# Editing a nanobody against a bacterial DNA polymerase subunit beta

The target was a bacterial protein annotated as DNA polymerase subunit beta, possibly a single domain of it. Its site was a largely helical surface, with exposed hydrophobic side chains bordered by charged ones.

Target sequence: MWKRNGLGEKEMKRQEIIRKILENEKNIRDLGVETLFLFGSAVRGDLLPESDIDILVSFAVPADYRKYINLKFFLEEILDRPVDLVMESALKPRIRKKVESEMIRVA

Starting nanobody: QVQLQESGGGTVQPGGSLKLSCSAAPEFDSSSYVMGWFRQAPGQEREFVAGIGKSGRFAYYADSVKGRFTISRDNAMNAVYLQMNSVKAEDTAVYYCAALRKLGGINDPEKYDYWGQGTQVTVSS

Predicted complex (target, then binder):
């Protein structure tokens, strides 16, 4: 009881992140998203308070800065957490294997 | 009826600084909105400058102003601010404060529901 409604900030968990994204799937699609994956500490269960939520995105049409900013804004607003939004095309080969081994599709 | 009112415009030298304010009317609860700053130079379309989420935690900038301008909000004061540093001649424009109810399209002026009257910023030596 007091953990959920007491002092301190709301704690974000993996299942809450996924639920919020699924609840907004239509809006996310309208922003041009083809696929959205969660990876990093949120998936592994070691997400620290106020740390970035790592999200990998592929857009249906090659994105520009406007599409990237619109999606980043939307995600941060619905999640109330900083989002490290990574485009699939920007993944470096060295880290791609690691990301792909842990990522969870969320849209 | 005026819901948003900008202030703080004026003339500033290149490289200088200026702070714009946007005050919401007492009956207008700006904390329920994402807030943005837009600008329009003569003969040009209104363009996105900066936006800030409802809580004030997340701010977004047009590429042309990133690193030079800072948007902030004070929900207790029902106000939004734009700190303009290292200004350039290209920053000369009328600056508008605007409120966005429905998420999505932070950099799309046609999505914004309420607009201020604008305040002139002129960068000249």
């Amino acid at each position: 009881m007091w953990k959920r409604n007491g002092l301190g900030e709301k704690e974000m968990k993996r299942q809450e992140i996924i639920r919020k994204i699924l609840e907004n799937e239509k809006n996310i699609r309208d922003l041009g998203v083809e696929t959205l994956f969660l990876f990093g500490s949120a998936v592994r269960g070691d997400l620290l308070p106020e740390s970035d939520i790592d999200i990998l995105v592929s857009f249906a049409v090659p994105a520009d800065y406007r599409k990237y900013i619109n999606l980043k804004f939307f995600l941060e607003e619905i999640l109330d957490r900083p989002v490290d939004l990574v485009m699939e095309s920007a993944l470096k080969p060295r880290i791609r294997k690691k990301v792909e081994s842990e990522m969870i599709r969320v849209a | 009826q005026v819901q948003l009112q900008e202030s703080g415009g004026g003339t500033v030298q290149p490289g200088g600084s200026l702070k714009l304010s946007c005050s919401a009317a007492p009956e207008f609860d700006s904390s329920s909105y994402v807030m943005g700053w837009f600008r329009q130079a003569p003969g040009q379309e209104r363009e996105f400058v900066a936006g800030i989420g409802k809580s004030g935690r997340f701010a977004y900038y047009a590429d042309s102003v990133k690193g030079r301008f800072t948007i902030s909000r004070d929900n207790a004061m029902n106000a939004v601010y734009l700190q303009m540093n290292s200004v350039k001649a290209e920053d000369t424009a009328v600056y508008y404060c605007a409120a966005l109810r429905k998420l999505g399209g932070i950099n799309d002026p046609e999505k914004y529901d309420y607009w201020g009257q604008g305040t002139q910023v002129t960068v000249s030596s």

Every structure and outcome here came from a model's prediction, and none from an experiment. Residues are numbered sequentially along each chain, without an antibody scheme.

At the start, the nanobody's Val34, Tyr60, Leu103 and Ile106 surrounded the target's Phe73. In CDR2, Phe58 lay against the target's Glu76 and the loop from Asp80 to Pro82, while Arg57 formed salt bridges to the target's Glu50 and Asp80. In CDR3, Asn107 hydrogen-bonded to the target's Arg66 and Asn70, and Asp108 paired with that same arginine.

## Design 1

Phenylalanine in place of Ser30, with leucine in place of Ile106, was predicted to be helpful. Position 30, in CDR1, had no stable contact in either form. In CDR3, Leu106 kept the isoleucine's backbone hydrogen bond to the target's Asn70 and its contact with Phe73. The contacts did not explain the gain, but both edits were carried forward.

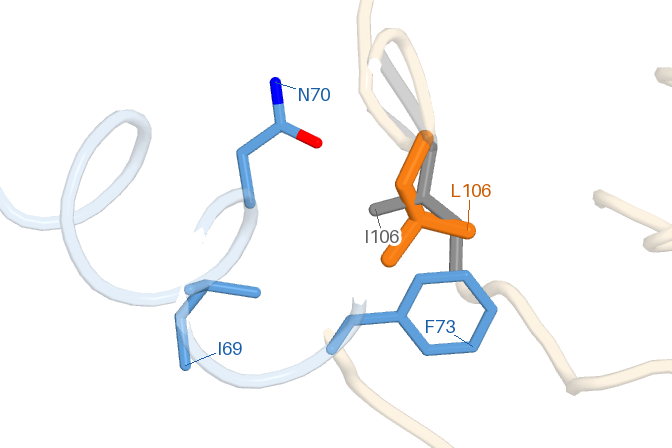
Leucine (orange) in place of Ile106 (gray), with the target's Ile69, Asn70 and Phe73 in blue. In every panel, a dashed line is a polar contact in that particular model; some don't hold up in repeat predictions, and the text doesn't count them.

## Design 2

Arginine in place of Phe58 and tyrosine in place of Gly105 were together predicted to weaken binding greatly. Arg58 still met the target's Glu76 and Arg81 but gave up Phe73, Asp80 and Pro82, and its neighbour Arg57 lost the salt bridge to Glu50. Tyr105 reached the target's Leu31. Either edit could have been responsible, and neither was kept.

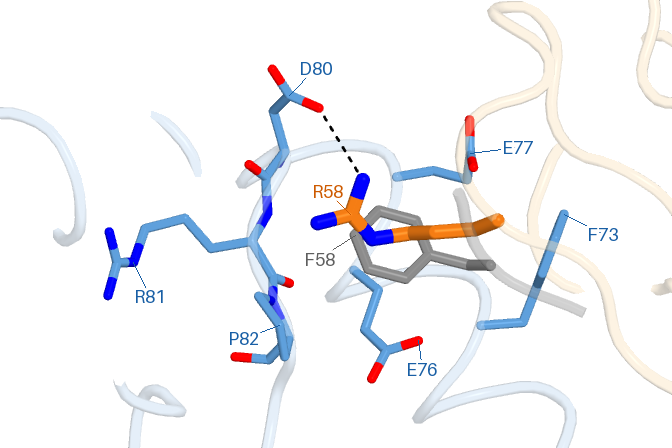
Arginine in place of Phe58, beside the target's Phe73, Glu76, Asp80, Arg81 and Pro82.

## Design 3

With methionine in place of Val34 and tyrosine in place of Asn107, the design was far inferior by the score. Met34 touched the target's Phe73 as valine had. Tyr107 exchanged hydrogen bonds with the target's Arg66 for a backbone bond to Asn70, and spread over Tyr65, Arg66 and Ile69. One of the larger side chains may have fitted poorly despite the wider contact.

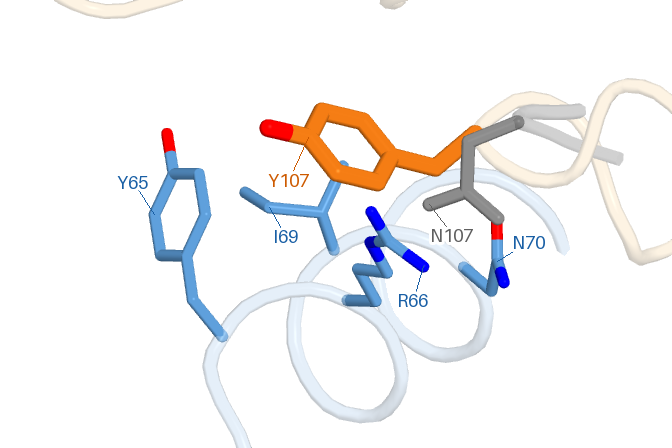
Tyrosine in place of Asn107, with the target's Tyr65, Arg66, Ile69 and Asn70.

## Design 4

Methionine in place of Tyr60 was predicted to strengthen binding. This CDR2 position stayed against the target's Ile69, Lys72 and Phe73 but lost its hydrogen bond to Glu76, while the nanobody's Phe48 came into contact with Ile69. The hydrogen bond was apparently dispensable, and a flexible nonpolar chain could cover the patch. This became the best design so far.

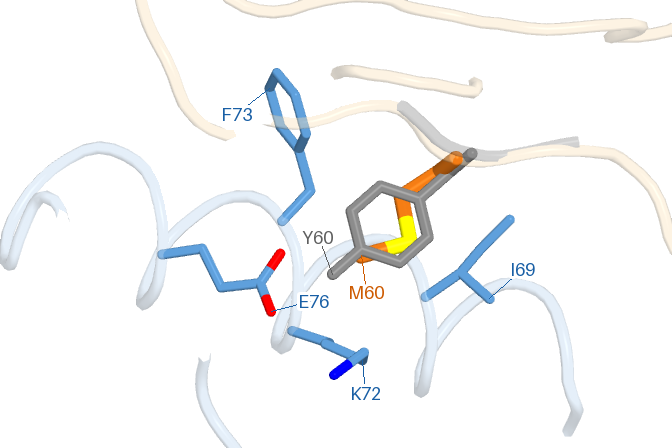
Methionine in place of Tyr60, with the target's Ile69, Lys72, Phe73 and Glu76.

## Design 5

Arginine in place of Phe58, now alone, was predicted to be very harmful. It formed salt bridges with the target's Glu77 and Asp80 but left Arg81 and Pro82. The nanobody also lost hydrogen bonds from Arg57 to the target's Asp80 backbone and from Gly104 to Asn70. In this setting, the new charge pairs seemingly could not repay the wider disturbance.

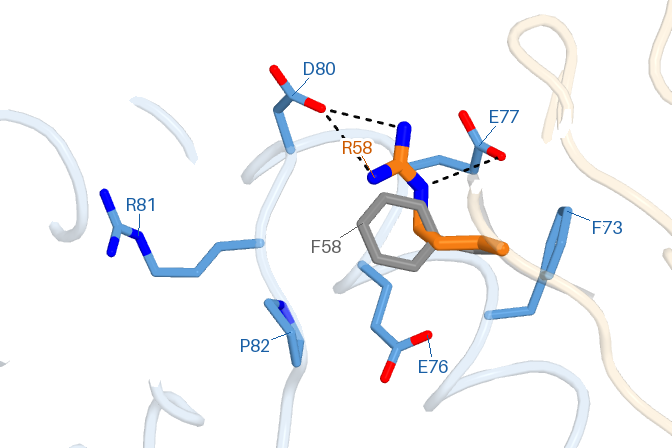
Arginine in place of Phe58, near the target's Glu76, Glu77 and Asp80 to Pro82.

## Design 6

Serine in place of Arg57, combined with aspartate in place of Gly104, was far inferior by the score. Arg57 had paired with the target's Glu50 and Asp80, and the Gly104 backbone had bonded to its Asn70. The variant could not be placed reliably, so its contacts were unknown. Removing a positive charge and adding a negative one plausibly suited this acid-rich site badly.

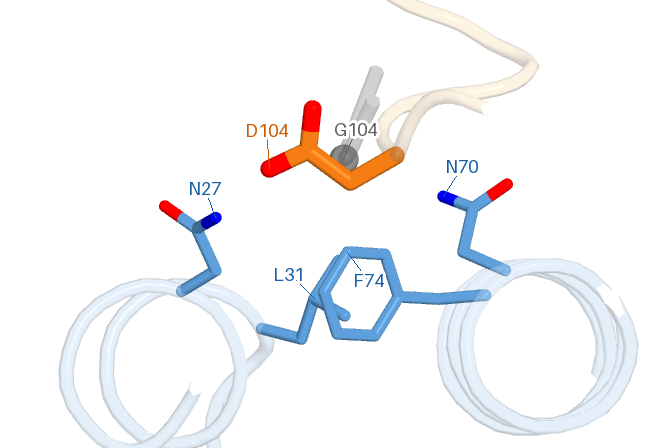
Aspartate in place of Gly104, with the target's Asn27, Leu31, Asn70 and Phe74.

## Design 7

On its own, tyrosine in place of Gly105 was predicted to weaken binding sharply. Glycine had only grazed the target's Asn70, whereas the ring reached Leu31. Elsewhere, the nanobody's Lys54 and Tyr61 lost backbone hydrogen bonds to the target's Glu77 and Tyr65. With the rest of CDR3 unchanged, accommodating the ring may have shifted the nanobody unfavorably.

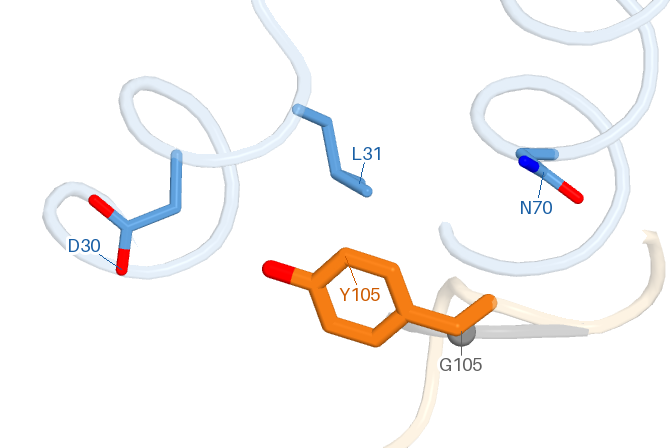
Tyrosine in place of Gly105, with the target's Asp30, Leu31 and Asn70.

## Design 8

Phenylalanine in place of Ile52 and glutamine in place of Arg57 were predicted to be strongly harmful. Ile52 had been at the fringe of the target's Phe73, and no trustworthy arrangement emerged for the variant. Neutral glutamine could not reproduce the arginine's salt bridges, and a ring at 52 might have crowded CDR2, but the two effects could not be separated.

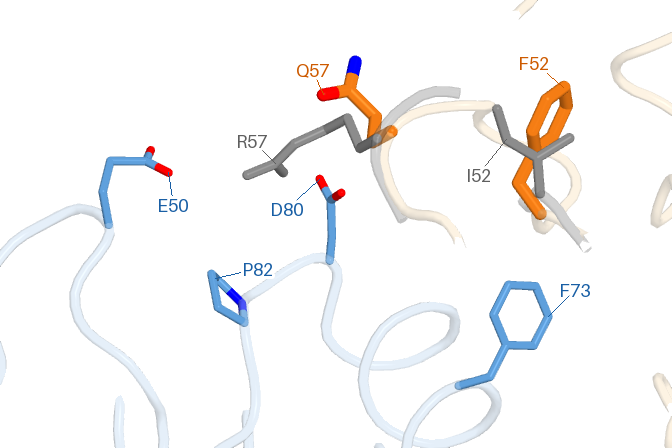
Glutamine in place of Arg57 and phenylalanine in place of Ile52, overlaid on the earlier pose beside the target's Glu50, Phe73, Asp80 and Pro82.

## Design 9

Arginine in place of Ile52, with glutamate in place of Phe58, was much inferior by the score. Again the model did not settle on a binding mode. Both edits put charge where a hydrophobic side chain had been, and Glu58 may have been repelled by the target's Glu76 and Asp80, against which the ring had rested.

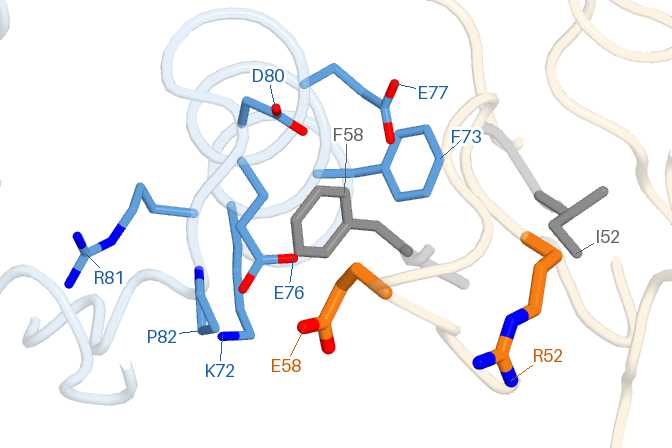
Glutamate in place of Phe58 and arginine in place of Ile52, with the target's Phe73, Glu76, Glu77 and Asp80.

## Design 10

Tyrosine in place of Leu103 was predicted to weaken binding. It retained this CDR3 position's contacts with the target's Phe74 and Glu77, added Phe73 and hydrogen-bonded to Glu77. However, the nanobody's Arg57 and Tyr61 lost hydrogen bonds to the target's Asp80 and Tyr65. The larger ring perhaps gained its local contacts at the expense of the overall fit.

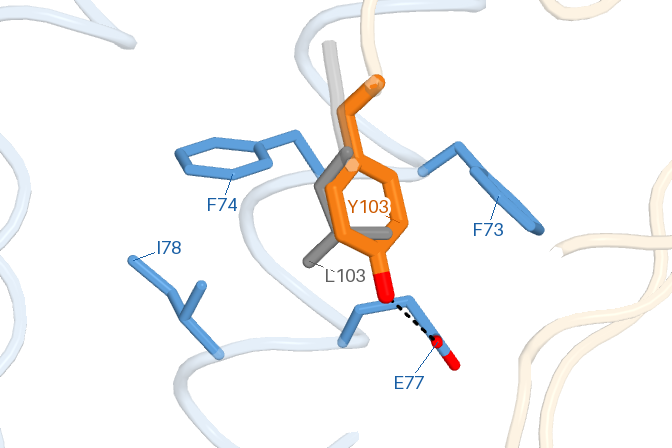
Tyrosine in place of Leu103, with the target's Phe73, Phe74, Glu77 and Ile78.

## Design 11

Tyrosine in place of Gly105, together with leucine in place of Asn107, was predicted to strengthen binding. Tyr105 again reached the target's Leu31. Leu107 gave up the asparagine's hydrogen bonds to the target's Arg66, lay across Arg66, Ile69 and Asn70, and bonded to Asn70 through its backbone. The nanobody's framework lost contacts from Phe48, Tyr61 and Asp63, so the Phe48 and Tyr61 losses probably did not by themselves explain earlier setbacks.

Only Leu107 distinguished this design from design 7, so with Tyr105 present the leucine made the difference, probably by covering nonpolar surface around the target's Ile69. Both edits entered the best design so far.

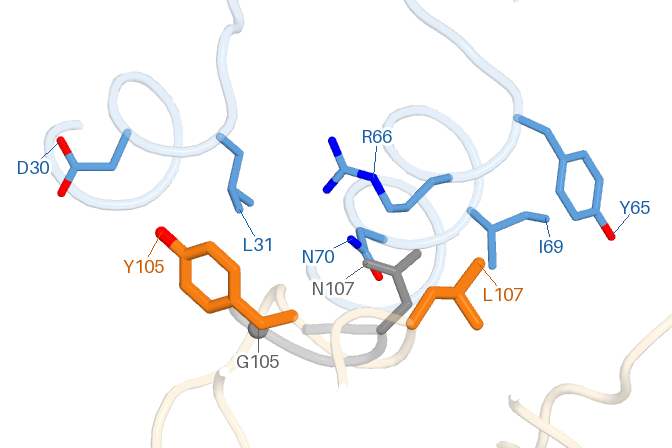
Leucine in place of Asn107 and tyrosine in place of Gly105, with the target's Leu31, Arg66, Ile69 and Asn70.

## Design 12

Arginine in place of Phe58 and tyrosine in place of Met60 were predicted to be harmless, with no clear gain. Arg58 left the target's Arg81 and Pro82 but formed salt bridges to Glu77 and Asp80 and a hydrogen bond to the Glu76 backbone. Tyr60 kept the target's Ile69 and Phe73, lost Lys72 and bonded to Tyr65. The exchanges appeared to balance, and neither edit was retained.

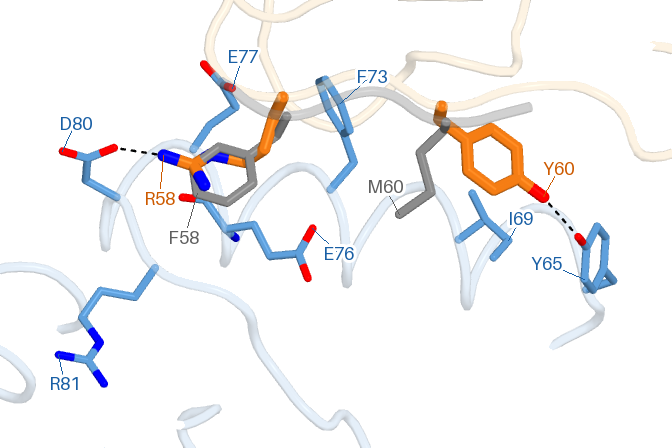
Arginine in place of Phe58 and tyrosine in place of Met60, with the target's Tyr65, Ile69, Phe73, Glu77 and Asp80.

## Design 13

Arginine in place of Phe58, by itself, left the design about level by the score. It stayed against the target's Glu76 and Arg81, lost Pro82, and engaged Asp80 through a salt bridge and a hydrogen bond to its backbone. The same edit had been very costly in design 5, which suggested that the remodelled CDR3 made this position more forgiving. Phe58 remained.

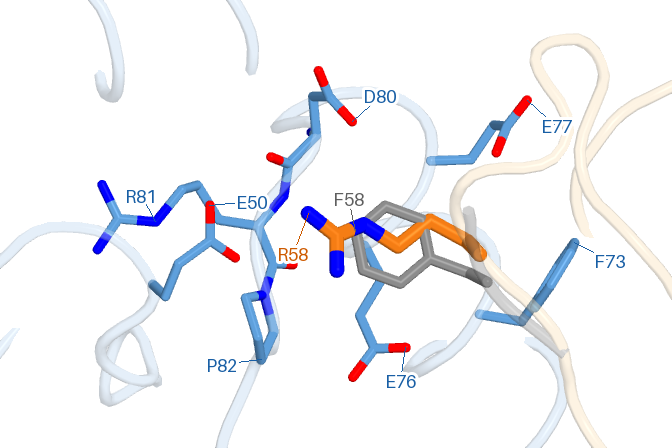
Arginine in place of Phe58, alongside the target's Glu76, Asp80, Arg81 and Pro82.

## Design 14

Glutamate in place of Gly53, with isoleucine in place of Phe58, was predicted to be harmful. Where glycine had scarcely met the target's Phe73 and Glu77, Glu53 pressed against both, bringing like charges together. Ile58 gained the target's Phe73 but no longer reached Arg81 or Pro82. Repulsion and reduced coverage of the loop were both plausible causes.

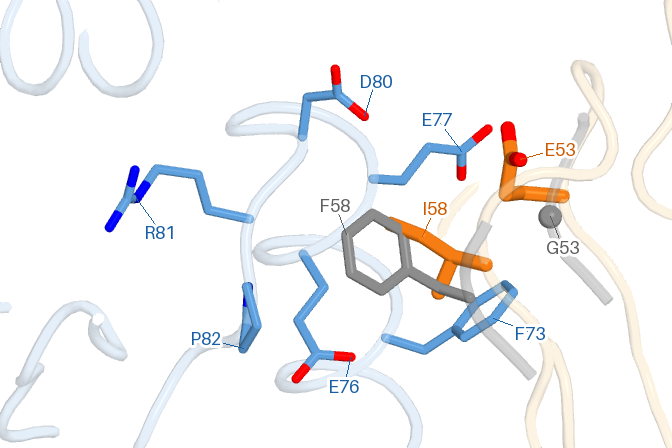
Isoleucine in place of Phe58 and glutamate in place of Gly53, with the target's Phe73, Glu76, Glu77 and Asp80.

## Design 15

Isoleucine in place of Leu103 and asparagine in place of Leu107 were predicted to weaken binding substantially. Ile103 still touched the target's Phe74 and Glu77. Asn107 kept the target's Arg66 and the backbone bond to Asn70 but lost the close fit against Ile69 and Asn70. This recreated the unfavorable Tyr105 and Asn107 pairing of design 7, although Ile103 could also have contributed.

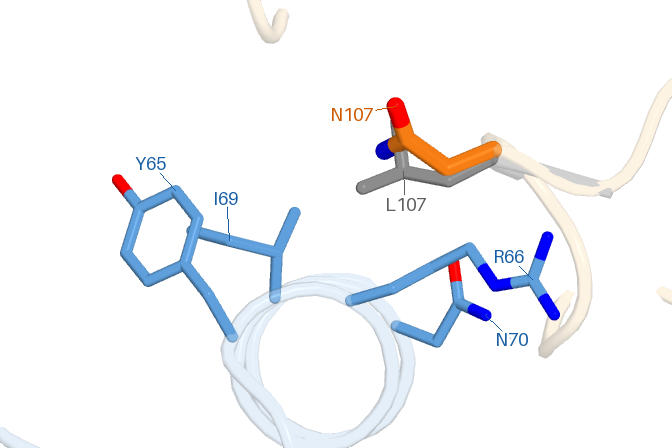
Asparagine in place of Leu107, with the target's Tyr65, Arg66, Ile69 and Asn70.

## Design 16

The design with methionine in place of Leu103 and tyrosine in place of Leu107 was far inferior by the score. Met103 preserved the leucine's contacts. Tyr107 reached the target's Tyr65 and no longer rested on Asn70, though the backbone bond survived. As in design 3, the ring may have been too bulky, but each time a second edit clouded the comparison.

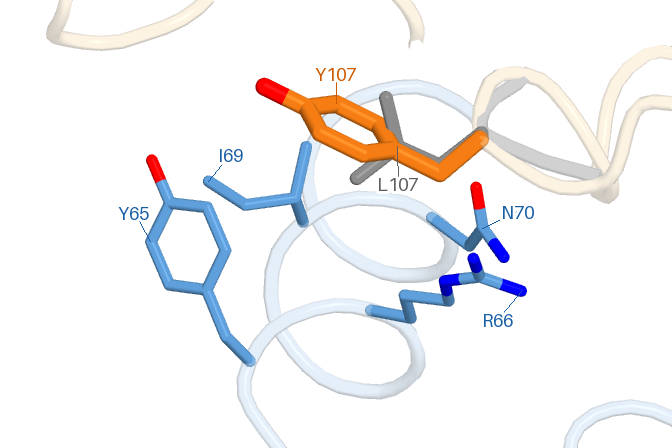
Tyrosine in place of Leu107, beside the target's Tyr65, Arg66, Ile69 and Asn70.

## Design 17

Arginine in place of Tyr105 was predicted to be harmful. It still touched the target's Leu31 and added a hydrogen bond to the backbone of Asp30. In a CDR3 carrying Leu107, an aromatic ring was probably a better partner for the target's leucine than a flexible, charged chain.

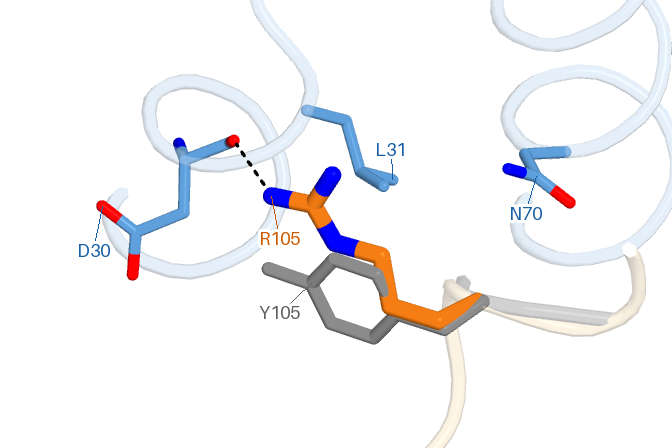
Arginine in place of Tyr105, with the target's Asp30, Leu31 and Asn70.

## Design 18

Glutamate in place of Ile52, with methionine in place of Asp108, was predicted to weaken binding severely. Position 52 remained marginal to the target's Phe73. Met108 lost the salt bridge to the target's Arg66 and merely brushed Asn70. The broken charge pair was the visible loss, though an acid at a formerly hydrophobic position may have added to it.

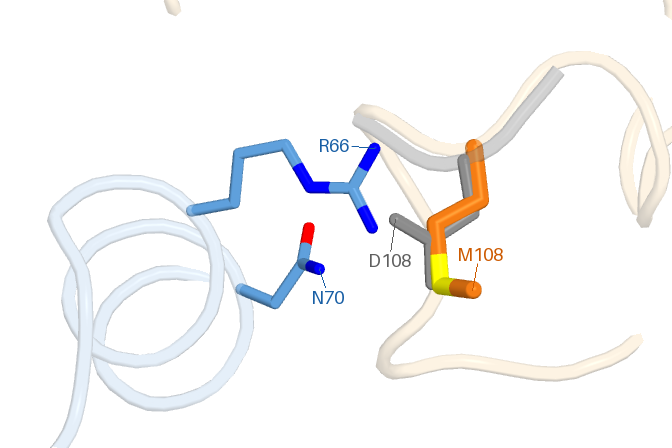
Methionine in place of Asp108, with the target's Arg66 and Asn70.

## Design 19

Tryptophan in place of Met60 and glutamine in place of Asp108 made the design inferior by the score. Despite its size, Trp60 touched only the target's Ile69, leaving Lys72 and Phe73. Gln108 traded the salt bridge with the target's Arg66 for a hydrogen bond to Asn70. Either loss could have explained the result, and neither edit was kept.

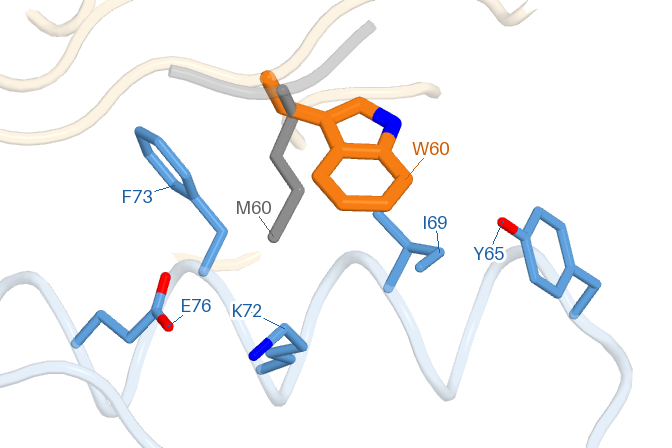
Tryptophan in place of Met60, with the target's Tyr65, Ile69, Lys72 and Phe73.

## The final design

The best overall was design 11: QVQLQESGGGTVQPGGSLKLSCSAAPEFDFSSYVMGWFRQAPGQEREFVAGIGKSGRFAMYADSVKGRFTISRDNAMNAVYLQMNSVKAEDTAVYYCAALRKLGYLLDPEKYDYWGQGTQVTVSS

It carried phenylalanine in place of Ser30, methionine in place of Tyr60, tyrosine in place of Gly105, and leucine in place of both Ile106 and Asn107. It was far superior to the start by the score, and its interface was predicted with confidence.

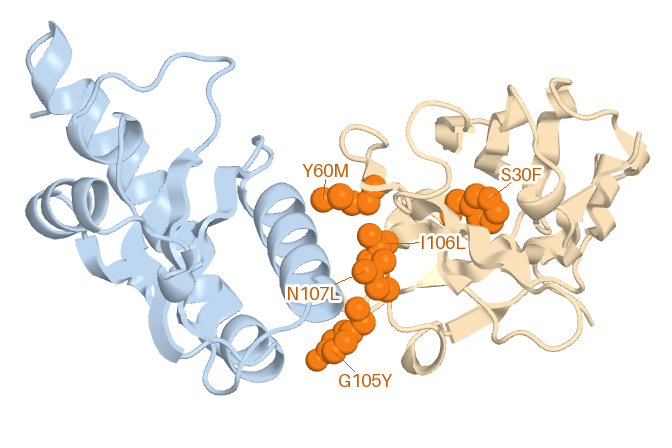
The final complex, with the target pale blue, the nanobody pale orange and the side chains that differ from the start as orange spheres.

## What this target wanted from a binder

The predictions favored medium-sized hydrophobic side chains along the target's helix. The nanobody's Val34, Met60 and Leu106 gathered around the target's Phe73, Leu103 covered its Phe74 and Glu77, and Leu107 lay over its Arg66, Ile69 and Asn70. Backbone hydrogen bonds from Leu106 and Leu107 tied CDR3 to that asparagine. The clearest gains came from Met60 and Leu107, although tyrosine at 60 later did about as well alongside Arg58. Tyr105, reaching the target's Leu31, was favored only in the company of Leu107.

At the edges, the predictions favored complementary charges: the nanobody's Arg57 against the target's Asp80, and its Asp108 against the target's Arg66. Every design that removed either fared worse, though always with a second edit present. Phenylalanine at 58 suited the target's Asp80 to Pro82 loop, and arginine matched it only once Tyr105 and Leu107 were in place.

The predictions disfavored designs that added acids at nanobody positions 52, 53, 58 or 104, or that carried tryptophan at 60 or tyrosine at 107, all of which were tested only in pairs. Tyrosine at 103 and arginine at 105 were each disfavored alone despite gaining a hydrogen bond, which suggested that a well-fitted nonpolar contact was worth more at those positions than an extra polar one.